An arginine reaches out from a helix of the target, a bacterial ankyrin repeat protein, offering both a positive charge and a long stem to lie against. Much of the surrounding site consists of loops. All structures and binding outcomes here are computed predictions, with no laboratory measurement behind them.

Target: MAQENPYLLHILIRNLNQDNLEGSLEKIRKLLEKSPNCVNRQDETGNTPLHYLAGLQPHKPGPRITVFASPVKTRRGVHPDDLQNLASELITTHGADPNLKNKTGLLPVDLLSSDSVEFNKILSSPPNSPPRSPISASA

Starting binder: QSAKKEAYHYFKDYIYDILYEQIKKQFQKNKEEDEEFTEEEEQEIENQLLDLFWKYTDLFLAALKKNQ

Modelled complex:
Amino acid sequence: MAQENPYLLHILIRNLNQDNLEGSLEKIRKLLEKSPNCVNRQDETGNTPLHYLAGLQPHKPGPRITVFASPVKTRRGVHPDDLQNLASELITTHGADPNLKNKTGLLPVDLLSSDSVEFNKILSSPPNSPPRSPISASA
Amino acid sequence: QSAKKEAYHYFKDYIYDILYEQIKKQFQKNKEEDEEFTEEEEQEIENQLLDLFWKYTDLFLAALKKNQ
């Protein structure tokens, strides 16, 4: 009980695939309810959980027509929409900071594997993002 | 930082395919020619791929830091 893996969130995200996504999301949410401080914890490389989430290879088609290709099912990697939804949840609900640099000096968005414009925008938010309400700007 | 970001992406795209092919060959050693992988084998291939991908990615990022 007193000895929890401080990088359990990093591990859960590093191991995401489409088959384990739903179960992993439940574990991630329960972990963050119990230990919210882990959301921005930096490991030995300085990576936060967002770094690993950005770096995951999204679902992509495997070789479809090669003479000797072993079939990689087209759904092994997590679909980009699901990855970006998790990133948004970590940032907005759990306070993940997309502007923390790892020890190499790279942000999560710098590690982004997905071509998704929306995922890039989610990770490119500055630490002092504009308020959701632009009332002060438009008044 | 742009150079490190580009180096990371070049490495990442290159190593992912290499690791996948190596792991796939290990699983193919136990199969008949043209036999497809089961769902359990494909899941295990993916698990091993992710483990090795992040292991080498962590080493690469550490090497990039030391060169600065």

The binder has 68 residues and two helices. On the second, Trp54 and Asp58 meet that arginine, the target's Arg14. Each variant alters the best design so far and is compared with it.

The first variant, Y16R with D51M, is disfavored by the calculation. Originally, binder Tyr16 rests on target Gln57, and binder Asp51 grazes target Asn15. The variant cannot be placed reliably on the target, so no new contacts explain the result.

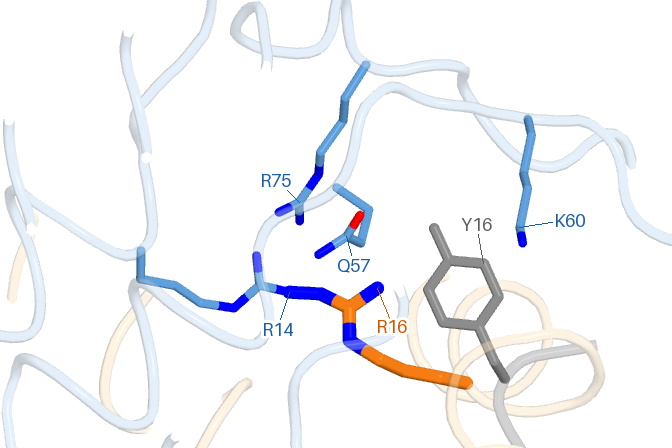
Y16R near target Gln57 and Arg75, with the old side chain gray, the new one orange and target residues blue. Dashes in these pictures mark polar contacts in a single prediction; only those that persist from model to model count as bonds in the text.

Y8W with D17Y is expected to hurt. Binder Tyr8 lies against target Leu111, while binder Asp17 has no lasting partner. The larger tryptophan might fit poorly, but the placement is again too uncertain to tell.

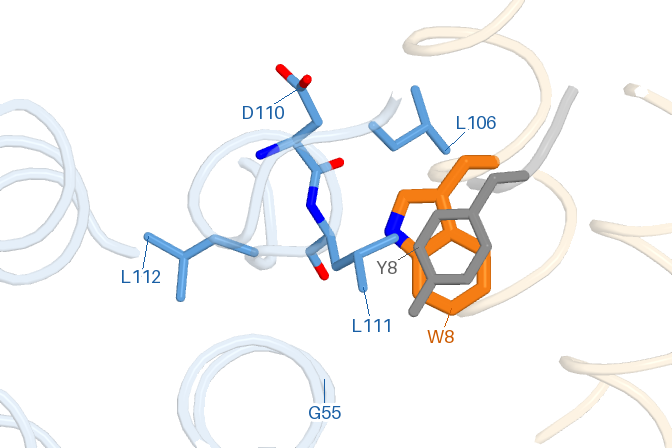
Y8W with target Leu106, Asp110 and Leu111.

K12R with K65A is predicted to boost binding greatly, and both changes are kept. Binder Arg12 retains lysine's hydrogen bond to target Ser113 and adds one to the backbone of target Gly55, plausibly because its broad tip donates in several directions. Binder Ala65 still touches target Lys103, without setting positive charges together. The binder shifts, and either change could be responsible.

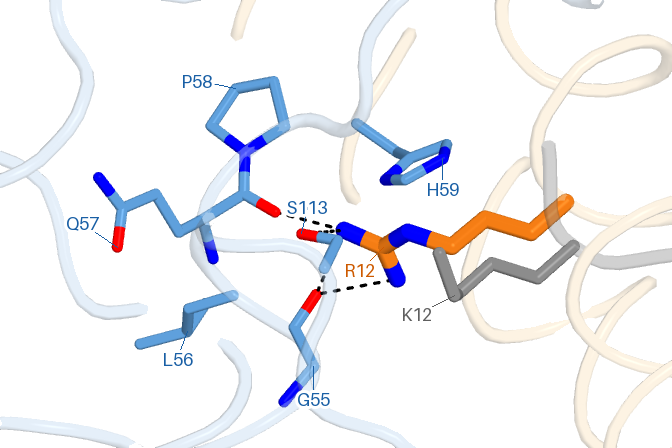
K12R with target Gly55, Gln57 and Ser113.

D17I with W54K is expected to give a much weaker binder. Binder Ile17 finds target Ile65. Binder Lys54 keeps tryptophan's hydrogen bond to the target's Arg14 backbone and adds one to Asn15, but loses the packing against target Tyr52, Gly55 and Leu56. A thin, charged chain probably cannot replace a broad ring here.

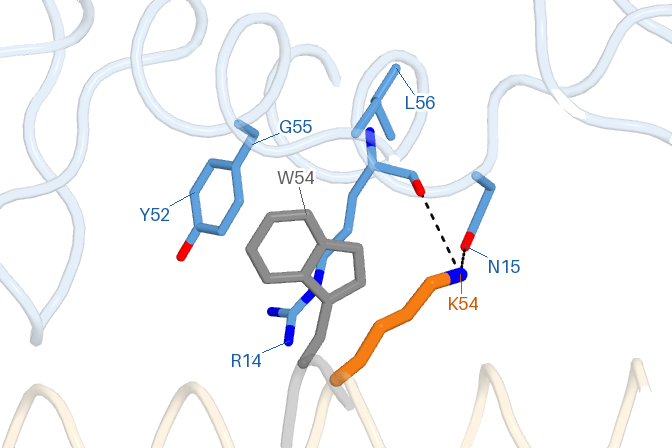
W54K with target Arg14, Tyr52 and Leu56.

The calculation favors E33P with Q43R, and both carry forward. Binder position 33, in the loop, holds no lasting contact either way. Where binder Gln43 only brushed target Arg76, Arg43 lies against it and forms a salt bridge with target Asp19. That attraction may outweigh the repulsion between the arginines.

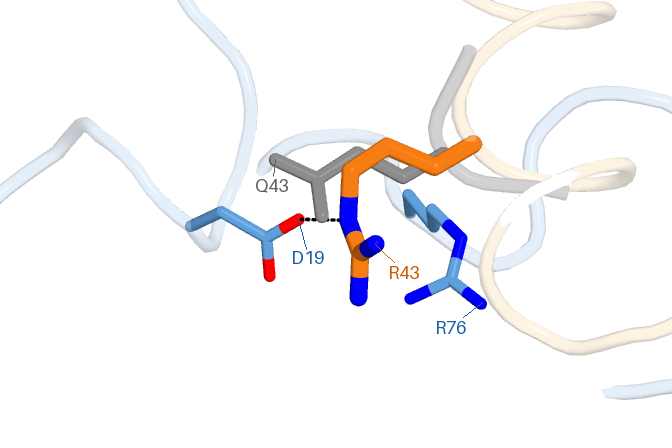
Q43R with target Asp19 and Arg76.

K24M with R43Y is predicted to diminish binding sharply. Binder position 24 has no stable partner before or after. Binder Tyr43 merely skims target Asn17 and Asp19 and, being neutral, cannot preserve the salt bridge, a plausible source of the loss.

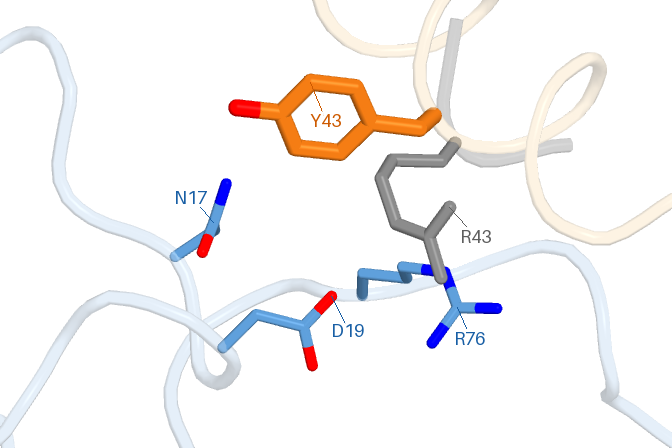
R43Y with target Asn17, Asp19 and Arg76.

E35K with W54Y is expected to hurt. Binder position 35 stays uninvolved. Binder Tyr54 still covers target Arg14 and Leu56, but gives up Tyr52, Gly55 and the hydrogen bond to Arg14's backbone. Tryptophan's size and ring NH both seem useful here.

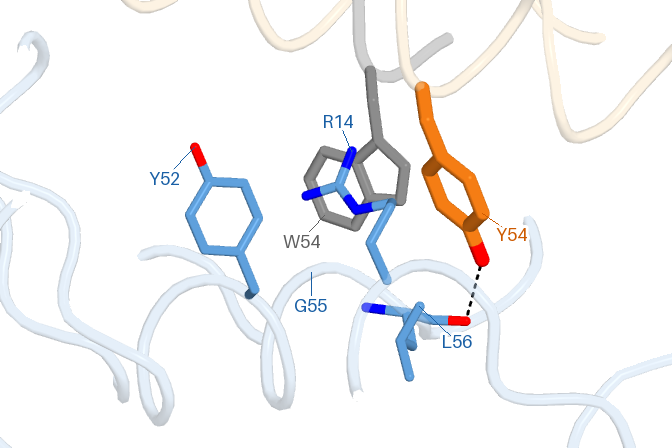
W54Y with target Arg14, Tyr52, Gly55 and Leu56.

E46R with A65V is strongly disfavored by the calculation. Binder Glu46 had nestled against target Thr74 and Arg76, hydrogen bonding to the backbone of Arg75 and Arg76. The binder now docks differently: its Arg46 reaches the target's Arg14 backbone, and its Val65 leaves target Lys103. Reversing a charge beside a positive loop probably contributes.

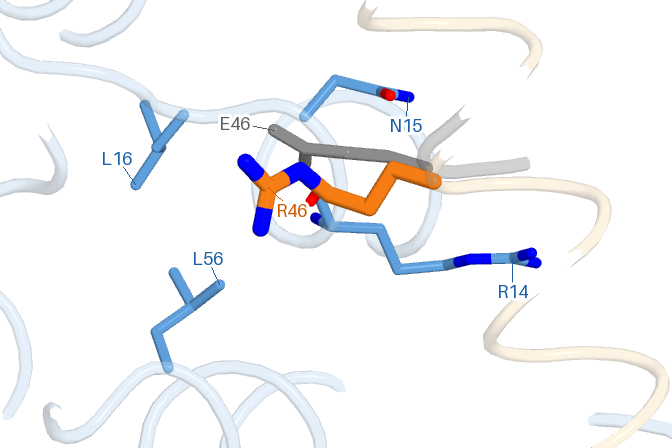
E46R with target Arg14 and Asn15, the old binder overlaid on the new pose.

K4Q with D58T is expected to be a far weaker binder. Binder position 4 moves from target Thr104 to Leu106. Binder Thr58 touches target Thr104, abandoning aspartate's salt bridge to target Arg14 and hydrogen bond to Tyr52. Losing the arginine's acidic partner is a likely cost, though the changes are not separated.

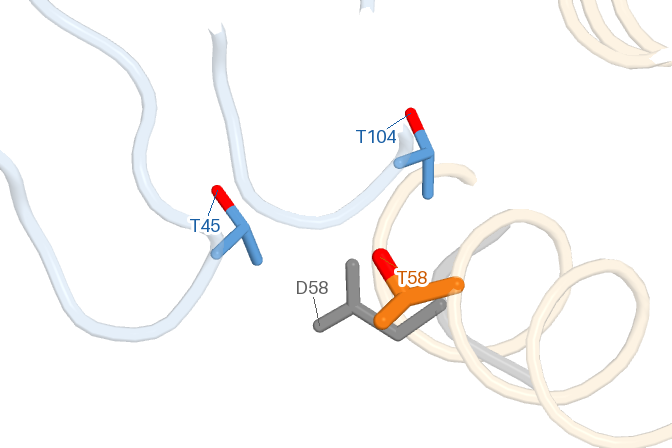
D58T with target Thr45 and Thr104, the old binder overlaid on the new pose.

D51T alone is expected to help, and it is kept. Binder Asp51 hardly reached target Asn15, and Thr51 makes no persistent contact. Elsewhere, binder Ala65 gains target Thr104. The credit belongs to this change, but the contacts do not clearly explain why.

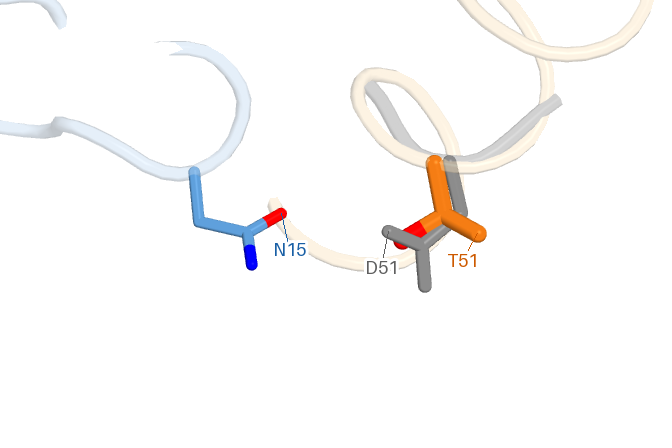
D51T with target Asn15.

E39D with L50R is predicted to diminish binding greatly. Binder Glu39 formed salt bridges with target Arg64, Arg75 and Arg76, whereas Asp39, equally charged but one carbon shorter, apparently cannot reach. Binder Arg50 preserves leucine's contact with target Asn15 but brings positive charge to an arginine-rich site.

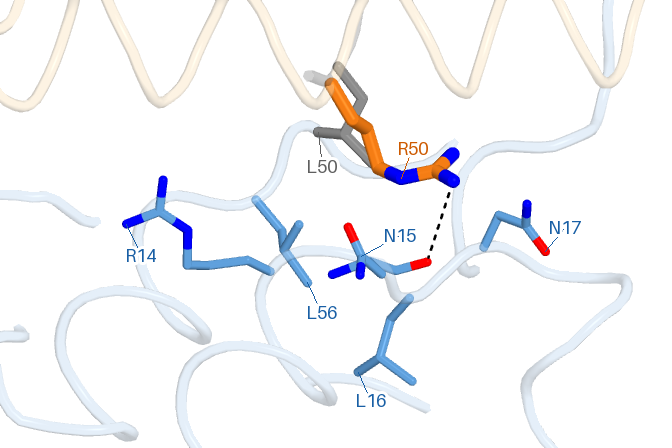
L50R with target Arg14, Asn15 and Leu56.

The calculation heavily disfavors D17P with R43Q. The binder adopts another orientation, its previously free position 17 meeting target Phe68 and its position 43 trading target Arg76 for Asn15. Proline may distort the first helix, so the missing arginine cannot take all the blame.

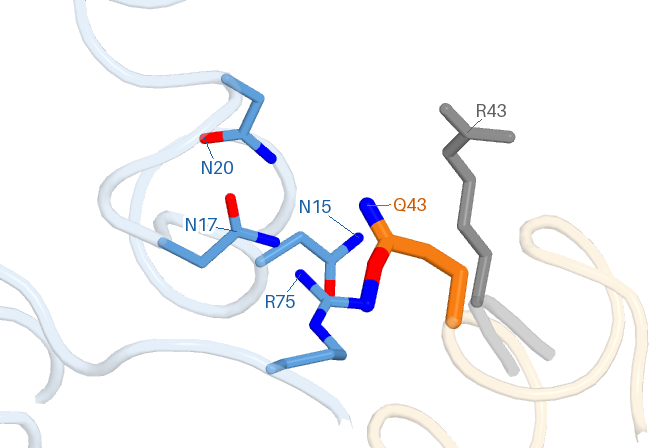
R43Q with target Asn15 and Asn17, the old binder overlaid on the new pose.

Y20T with L64S leaves predicted binding about the same, and neither is kept. Binder position 20 loses target Ile65, and binder position 64 loosens from target Thr104. New contacts from the binder's loop to target Phe68 and Arg64 may compensate for the smaller side chains.

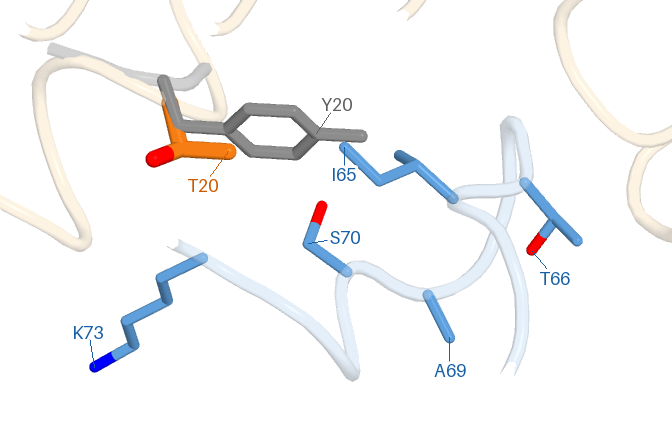
Y20T with target Ile65 and Ser70.

Q1N with P33Y makes little difference to the calculation and is also set aside. Binder position 1 skims target Gly105 and Leu106 either way. Binder Tyr33 settles against target Phe68, which proline only grazed, but binder Glu46 loses its salt bridge to target Arg76, perhaps cancelling the gain.

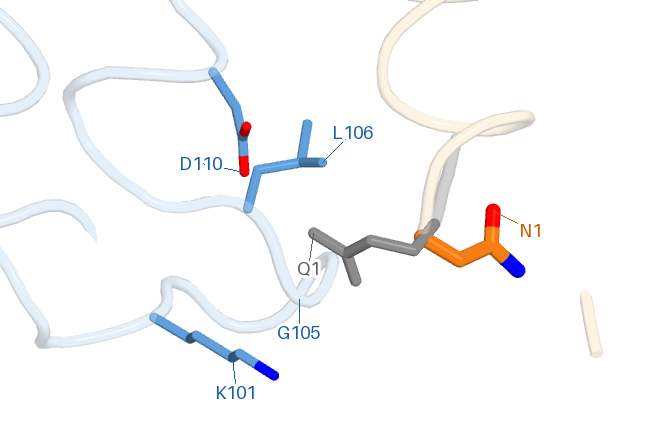
Q1N with target Gly105 and Leu106.

K24V alone is expected to hurt badly. In the best design so far, binder Lys24 now lies against target Val67 and hydrogen bonds to its backbone. Short, nonpolar valine does neither, and other binder contacts with target Arg64, Val67 and Phe68 disappear. Lysine seems to help secure this target loop.

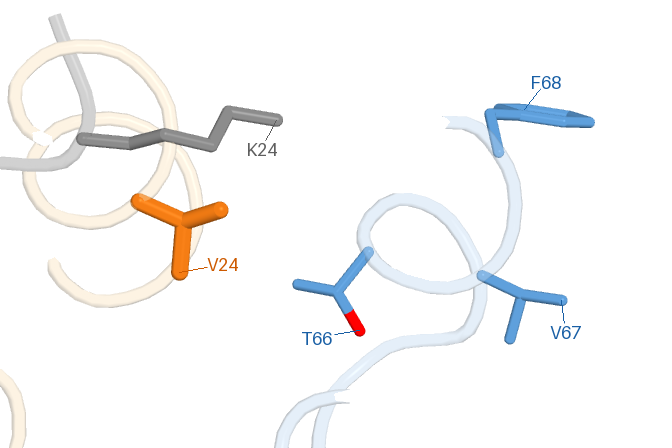
K24V with target Thr66, Val67 and Phe68.

I45V with L50F is predicted to diminish binding substantially. Binder Val45 loses a faint contact with target Ile65, while binder Phe50 leaves target Asn15 and scarcely reaches Leu56. Binder Phe37 also lets go of target Thr66 and Val67. Both changes remain hydrophobic, suggesting that shape matters.

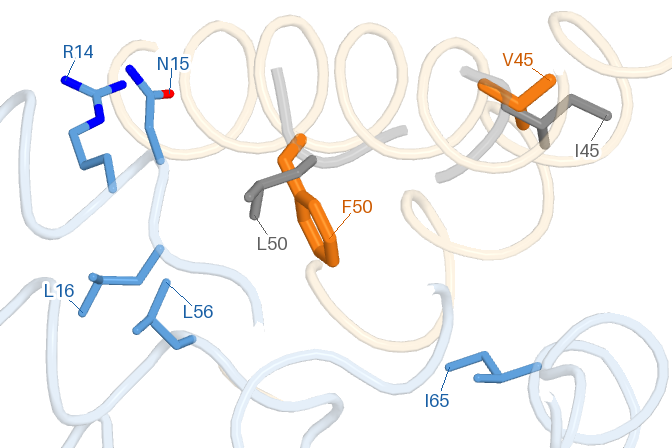
L50F and I45V with target Asn15, Leu56 and Ile65.

The best design overall carries K12R, E33P, Q43R, D51T and K65A, and is expected to be a much stronger binder than the start.

Final binder: QSAKKEAYHYFRDYIYDILYEQIKKQFQKNKEPDEEFTEEEEREIENQLLTLFWKYTDLFLAALAKNQ

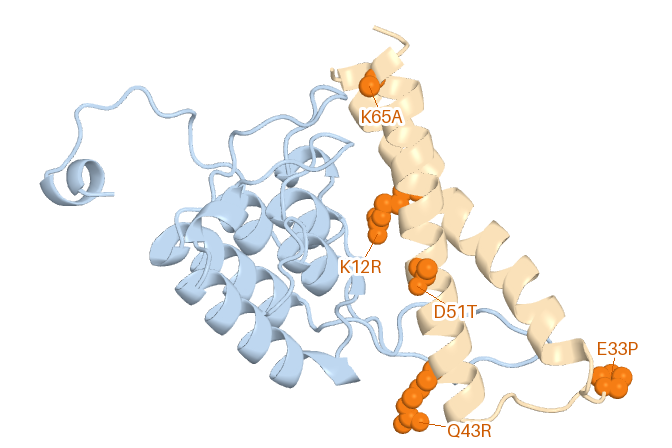
The final complex, with the target pale blue, the binder pale orange and side chains that differ from the start as orange spheres.

The predictions favor a binder that meets target Arg14 with tryptophan at position 54, for broad packing and a backbone hydrogen bond, and aspartate at 58, for a salt bridge. The target's Arg64, Arg75 and Arg76 suit long acidic side chains, supplied by binder Glu39, Glu42 and Glu46. Positive binder residues appear useful where they have specific partners: Arg12 with target Ser113, Arg43 near target Asp19 (although that bridge does not persist in the final model), and Lys24 with target Val67. The favored binder also has leucine at 50, threonine at 51 and a small, neutral alanine at 65.

The calculations argue against replacing the binder's Trp54, neutralizing its Asp58, shortening its Glu39 or Lys24, reversing the charge at 46, or putting proline inside the first helix. Only D51T and K24V are tested alone, so the other preferences remain inferences from paired changes and modelled contacts.